The target is UPF0235 protein OCH239_11785 from Alphaproteobacteria, possibly a single domain of it.

Target sequence: MKPPDLSHLAQPGSTLSLRVTPRASRDAVEETAAGLKVRVTAPPEDGKANAAVQKLLAKALGIAKTRLTLIAGQTSRDKVFRID

Starting nanobody, numbered sequentially along its chain: QVQLVESGGGSVQAGGSLRLSCAASGSTSNILYMGWFRQAPGKEREGVAALRFSSGHKYYANSVKGRFTVSLDNAKNTVYLQMNSLKPEDTALYYCAAIALVRGRNGELVAIKYWGQGTQVTVSA

The two are predicted to dock like this:
């Protein structure tokens, strides 16, 4: 599946606010007025959803996933990543 | 704590313009996004426009692209929504919203949403 092109958001030093839905029927990313709405098929436990979100977000942004740092919401569906 | 105060709502004829303001006060240094949502009678609240503070990137819903412009006055922590070429279907209660990082009791950063009370926009045919 092709993620949407969100490369316009990939400014170094910026932050992205996400609302994450784990255990979704498919992976998806959508830009909204409150940031990004992210769906991943991965389960929520033990960082599995976090890893899937990071990978999907990196693809959509067109950057290496190692440039994404989770700075808020480790165990919450409301997450914030910084682009390094 | 972030407090949001909207102003600028009112009545206008179709084709007219209005400018909404949303002033943020309190702990404003960690605001990530500010934006506008609207809710018409019998409909769900929808996002209209937003501004990402870290980059200046602006988001618009498809229904308002080219007609509405969001902007920020950094010095006043105030976000504006310039609404041009208004249509009757733009009639709604317009809410300002902000997302801010807040440090919890455990030292963790969490993202918290704040809402204003809303300002009415009415567009007559």
């Amino acid at each position: 599946m092709k993620p949407p092109d969100l490369s316009h958001l990939a400014q170094p030093g910026s932050t992205l606010s996400l609302r994450v839905t784990p255990r979704a029927s498919r992976d998806a990313v959508e830009e909204t007025a409150a940031g990004l709405k992210v769906r991943v098929t991965a389960p929520p436990e033990d960082g599995k959803a976090n890893a899937a979100v990071q990978k999907l977000l990196a693809k959509a942004l067109g950057i290496a996933k190692t440039r994404l740092t989770l700075i808020a919401g480790q165990t919450s569906r409301d997450k914030v990543f910084r682009i390094d | 704590q972030v407090q949001l105060v909207e102003s600028g709502g009112g009545s206008v004829q179709a084709g007219g313009s209005l400018r909404l303001s949303c002033a943020a006060s309190g702990s404003t240094s960690n605001i990530l996004y500010m934006g506008w949502f609207r809710q018409a009678p019998g409909k769900e609240r929808e996002g209209v426009a937003a501004l990402r503070f870290s980059s200046g990137h602006k988001y618009y819903a498809n229904s308002v692209k080219g007609r509405f412009t969001v902007s920020l006055d950094n010095a006043k922590n105030t976000v504006y929504l310039q609404m041009n070429s208004l249509k009757p279907e733009d009639t709604a209660l317009y809410y300002c919203a902000a997302i801010a990082l807040v440090r919890g009791r455990n030292g963790e950063l969490v993202a918290i949403k704040y809402w204003g009370q809303g300002t009415q926009v009415t567009v007559s045919a």

Every structure and outcome here comes from computational prediction, and none has been measured in a laboratory.

## Variant 1

What does Ser54→Asp + Tyr59→Ser do to the starting nanobody?

It is predicted to bind worse, with no reliable placement on the target. In the original CDR2, Ser54 rests against target Ser14 and hydrogen-bonds to the Thr15 backbone, while Tyr59 covers target Glu31, Thr32 and Ala33. Adding a charge or losing the broad ring could be responsible. The starting sequence remains the working design.

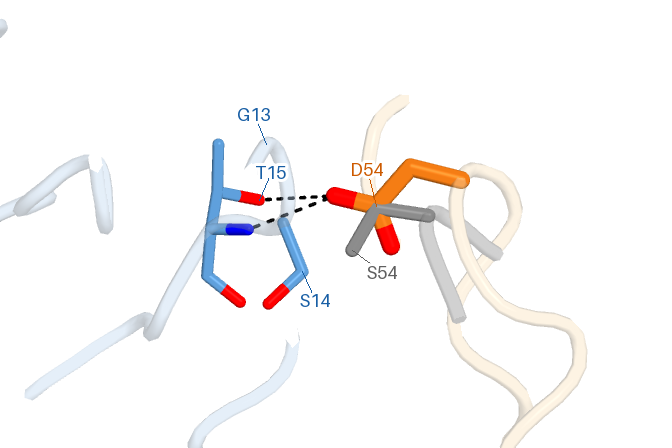
Ser54→Asp beside target Gly13, Ser14 and Thr15, with the old side chain gray, the new one orange and target residues blue. Only one of the repeated predictions is pictured each time, with dashes for its possible hydrogen bonds; the description keeps to bonds found in a majority of the models.

## Variant 2

Does Val110→Ile in CDR3 make a difference?

Predicted binding is essentially unchanged. Both side chains only graze target Ala72, so the extra carbon seems to find nothing to do. Val110 stays.

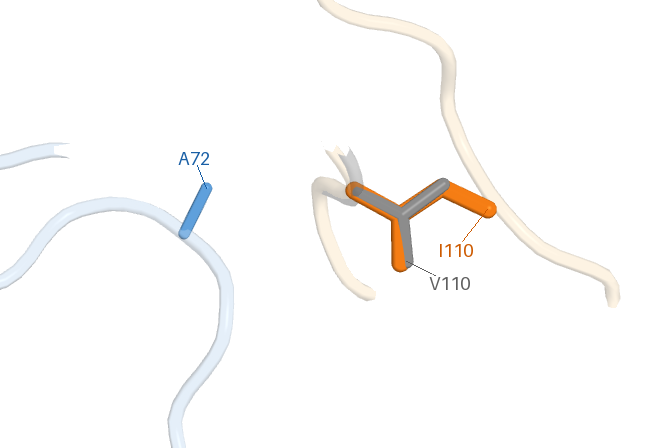
Val110→Ile near target Ala72.

## Variant 3

How does Tyr59→Gly + Leu109→Gly fare?

The pair is expected to reduce affinity and is dropped. Gly59 only brushes target Ala33. In CDR3, Gly109 gives up leucine's packing on target Ala72 and forms a backbone hydrogen bond with Gly73. Binder Phe37 and Ala50 also lose target Ala33, and Arg52 loses its bond to the target Thr15 backbone. One new bond apparently cannot offset so much lost contact.

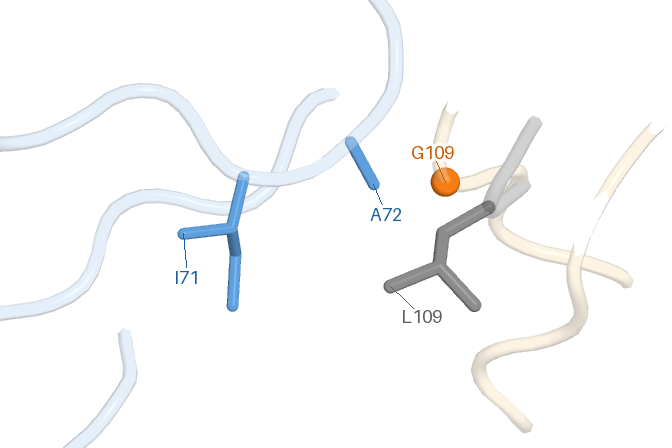
Leu109→Gly beside target Ile71 and Ala72.

## Variant 4

What follows from Arg52→Leu + Ser55→Asp in CDR2?

Predicted affinity decreases sharply, and the binding position becomes uncertain. Arg52 normally lies against target Leu9 and Leu16 and hydrogen-bonds to Ser14 and the backbones of Leu9 and Thr15. Leucine's side chain cannot make such bonds, a plausible cost, though the new charge at 55, near target Gln11 and Ser14, may also matter. Neither replacement is kept.

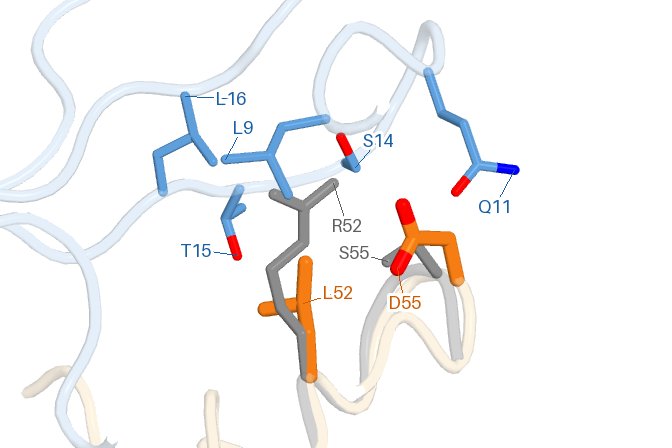
Arg52→Leu + Ser55→Asp laid onto the earlier design's pose, with target Leu9, Gln11, Ser14, Thr15 and Leu16.

## Variant 5

And Tyr59→His + Ala111→Ser?

This variant is predicted to bind much worse and is set aside, with no trustworthy model of the complex. Ala111 in CDR3 has little contact with target Val80 to lose, so suspicion falls on histidine, a smaller, more polar cover for target Glu31 to Ala33. The two effects are not separated, however.

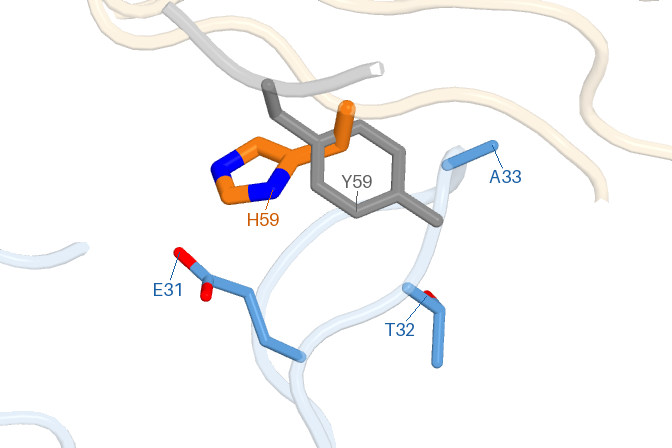
Tyr59→His by target Glu31, Thr32 and Ala33.

## Variant 6

What is the effect of Leu32→Asp + Ala50→Gly + Tyr59→Asp?

Predicted binding is greatly reduced, and the nanobody cannot be placed with confidence. The replacements remove side chains that sit against the target: CDR1's Leu32 on Val80, Ala50 on Ala33, and Tyr59 on Glu31 to Ala33. Aspartate probably suits neither a hydrophobic valine nor an acidic glutamate as a neighbor. All three are discarded.

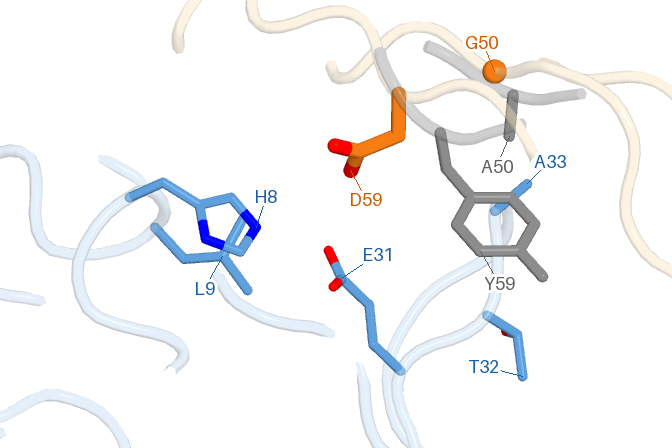
Tyr59→Asp + Ala50→Gly with target His8, Leu9, Glu31, Thr32 and Ala33.

## Variant 7

Where does Leu32→Ile + Tyr33→Met + Ser55→Val lead?

The combination is predicted to strengthen binding and becomes the working design. Ile32 preserves the contact with target Val80. In CDR1, Met33 lies on target Ala34, whereas tyrosine lay on Ser17 and Gly35. Val55 settles against target Gln11 and Ser14, which serine hardly reached. That added packing may help, but this variant alone cannot assign the credit.

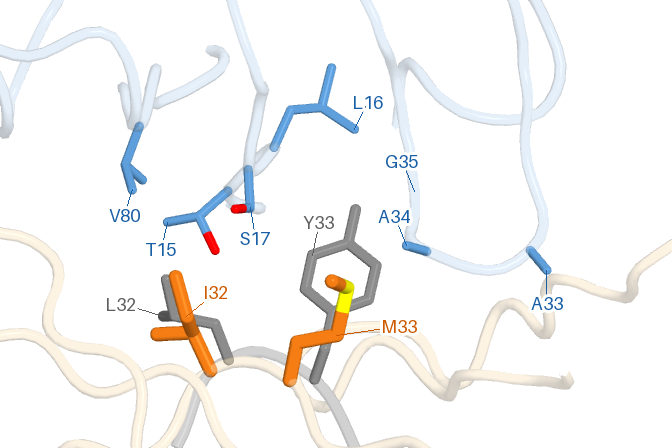
Tyr33→Met + Leu32→Ile with target Thr15, Leu16, Ser17, Ala33, Ala34, Gly35 and Val80.

## Variant 8

What comes of Val55→Leu + Leu101→Pro?

Predicted affinity stays about level, so the working design stands. Leu55 adds target Gly13 to valine's contacts, while Pro101 in CDR3 abandons target Val80 and just skims Ala72. Binder Ile32, His57 and Ile99 gain contacts with target Thr15, His8 and Ser17, respectively. Gains and losses may cancel.

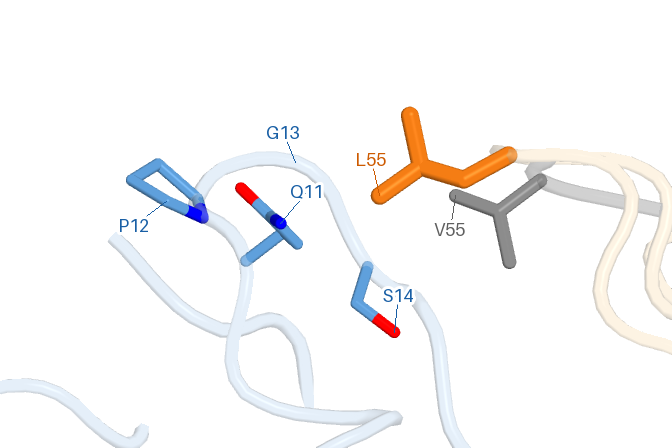
Val55→Leu beside target Gln11, Pro12, Gly13 and Ser14.

## Variant 9

How about Ile32→Leu + Ser54→Thr + Tyr59→Gln?

These replacements are predicted to weaken binding and are not adopted. Leu32 and Thr54 keep their predecessors' partners, target Val80 and Ser14, but Gln59 misses target Ala33. Binder Arg52 also loses target Leu16, and Leu109 its backbone bond with target Gly73. The missing ring is again a possible cause.

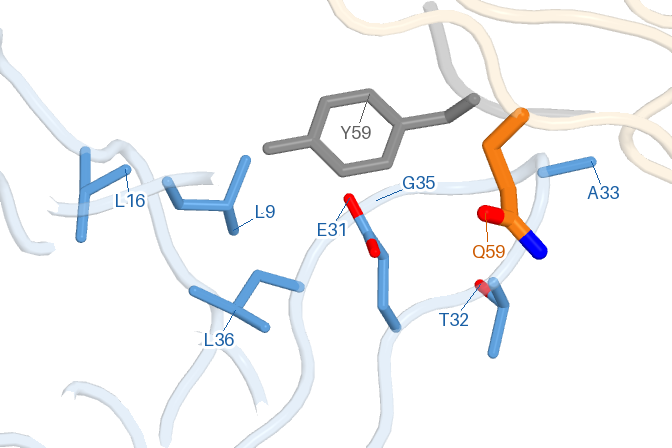
Tyr59→Gln among target Leu9, Leu16, Glu31, Thr32, Ala33, Gly35 and Leu36.

## Variant 10

What happens with Val55→Ser alone?

Predicted affinity decreases, so valine stays. Serine only grazes target Gln11, whereas valine sits against both Gln11 and Ser14. This isolated reversal suggests that Val55 contributes to the gain in variant 7, probably by filling more space against these polar residues.

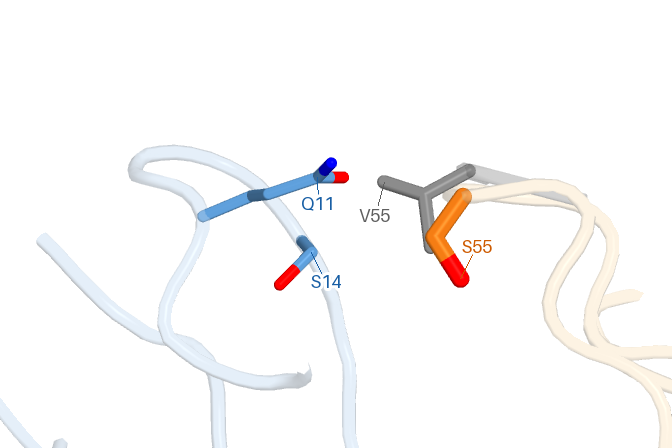
Val55→Ser near target Gln11 and Ser14.

## Variant 11

What does Met33→His change?

It is expected to enhance affinity, and His33 enters the working design. Methionine's packing on target Ala34 gives way to a hydrogen bond with the target Ala33 backbone. Histidine's ring nitrogens can pair with an exposed loop backbone, which may explain its advantage over methionine.

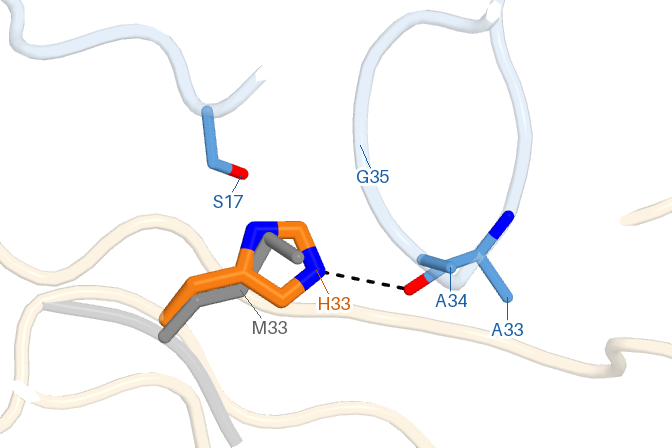
Met33→His with target Ser17, Ala33, Ala34 and Gly35.

## Variant 12

How does His33→Ile compare?

Isoleucine is predicted to bind worse, and histidine is retained. The hydrogen bond disappears, leaving only faint contact with target Ser17 and Ala33 to Gly35. Binder His57 also shifts from target His8 to Gln11. In this setting, nothing seems to make up for the lost bond.

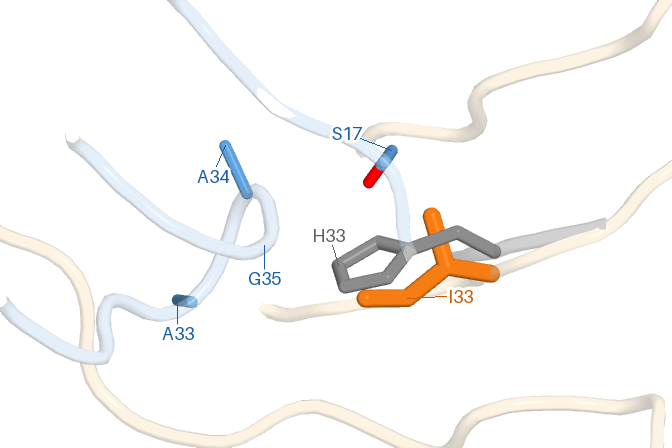
His33→Ile with target Ser17, Ala33, Ala34 and Gly35.

## Variant 13

What results from His33→Leu + Arg52→Gln?

Predicted binding is improved, and both join the working design. Leu33 gives up the backbone bond and merely brushes target Ser17 and Ala34, so that bond is not indispensable. Arg52, by now packed on target Leu9 and Leu16 and salt-bridged to Glu31, yields to a glutamine that hydrogen-bonds to Ser14 and the Thr15 backbone.

Binder His57 gains a hydrogen bond to target Glu31 and Tyr59 reaches Gly35, although His57 loses target His8, and Phe37 and Ala50 slip off Ala33. The rearranged hydrogen bonds may outweigh the losses, but neither replacement is tested alone.

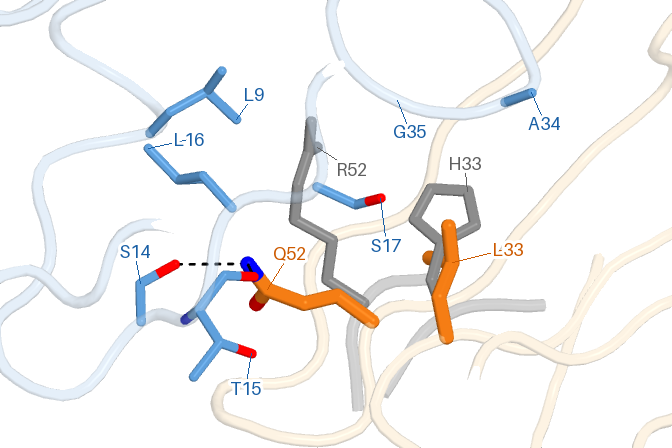
Arg52→Gln + His33→Leu with target Leu9, Ser14, Thr15, Leu16, Ser17, Ala34 and Gly35.

## Variant 14

Does Glu108→Arg + Ala111→Val in CDR3 matter?

Predicted binding is much the same, and neither is carried forward. Arg108 and Val111 rest on target Gln74 and Asp78, which their predecessors scarcely touched, and binder Leu101 gains target Ala72. The contacts do not explain why this brings no benefit.

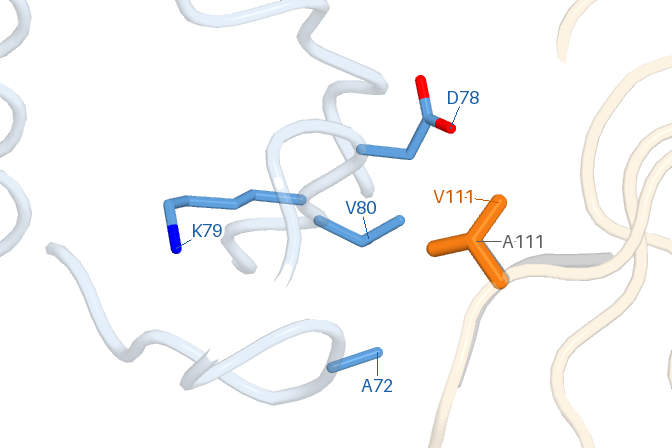
Ala111→Val near target Ala72, Asp78, Lys79 and Val80.

## Variant 15

What does Leu33→Tyr + Ile99→Lys + Leu109→Lys bring?

The trio is expected to reduce affinity substantially and is rejected. Tyr33 packs against target Ala34 and bonds to its backbone. Lys99 in CDR3 gains a hydrogen bond to target Ser17 and a salt bridge with Asp78, while Lys109 keeps leucine's contacts. However, binder Gln52 moves from target Ser14 and Thr15 to Ser17, and Ser54 loses a bond to Thr15. Disturbing this CDR2 network plausibly costs more than the new bonds provide.

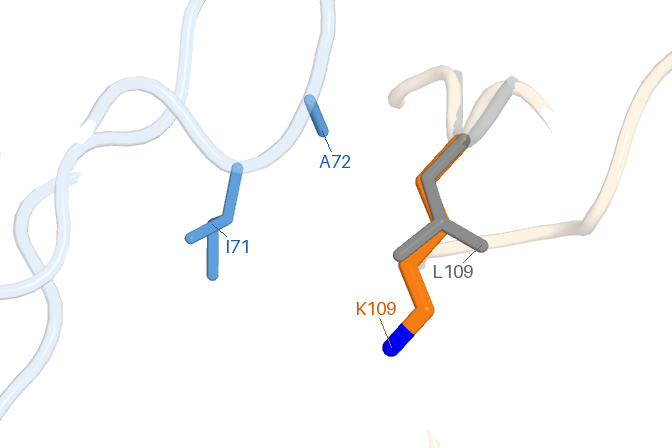
Leu109→Lys beside target Ile71 and Ala72.

## Variant 16

What is the outcome of Ala50→Thr + Ser54→His?

Predicted affinity decreases steeply, and the working design is left as it is. Thr50 bonds to the target Ala33 backbone, which alanine only skimmed. His54 lies on target Gly13, forfeiting serine's packing on Ser14 and Thr15 and its hydrogen bonds to Thr15's backbone and side chain. Histidine may be too bulky for that spot, though Thr50 could share the blame.

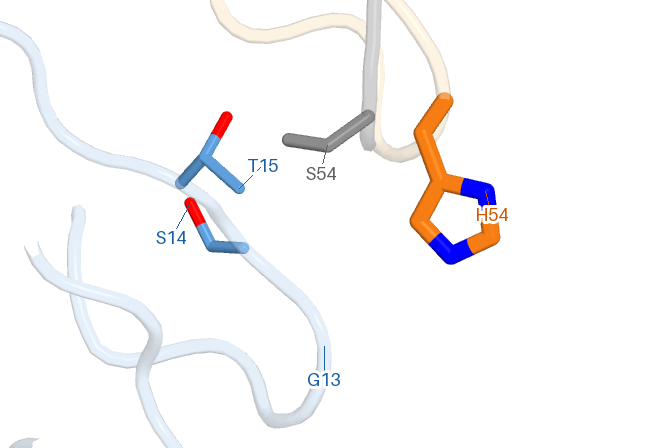
Ser54→His beside target Gly13, Ser14 and Thr15.

## The resulting design

Variant 13 is the best overall, carrying Leu32→Ile + Tyr33→Leu + Arg52→Gln + Ser55→Val. It is predicted to bind far better than the starting nanobody, with a confidently modelled interface.

Final sequence: QVQLVESGGGSVQAGGSLRLSCAASGSTSNIILMGWFRQAPGKEREGVAALQFSVGHKYYANSVKGRFTVSLDNAKNTVYLQMNSLKPEDTALYYCAAIALVRGRNGELVAIKYWGQGTQVTVSA

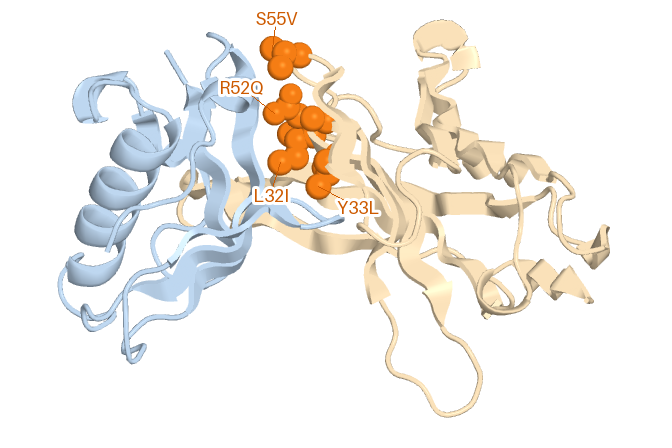
The final complex, with the target pale blue, the binder pale orange and side chains that differ from the start as orange spheres.

## What does this target want from a binder?

The predictions favor an interface centered on CDR2. Neutral hydrogen-bonding side chains, Gln52 and the small Ser54, engage target Ser14 and Thr15. Val55 supplies nonpolar bulk against target Gln11 and Ser14, and His57 rests on target Leu9 while bonding to Glu31. Tyr59 spreads its ring over target Glu31, Ala33 and Gly35. Every variant replacing it is predicted to bind worse, though each has other changes too.

Hydrophobic side chains support this core: Ile32 on target Val80, framework Phe37 on Ala34, and Leu109 on Ala72, with a backbone bond to Gly73. The preference at binder position 33 appears to depend on its neighbors, while the replacements tried at 108 and 110 bring no predicted gain.

The predictions argue against shrinking position 55 to serine and, less directly, against bulk at 54, aspartate at the contact positions tried, and new contacts that come at the expense of the bonds to target Ser14 and Thr15.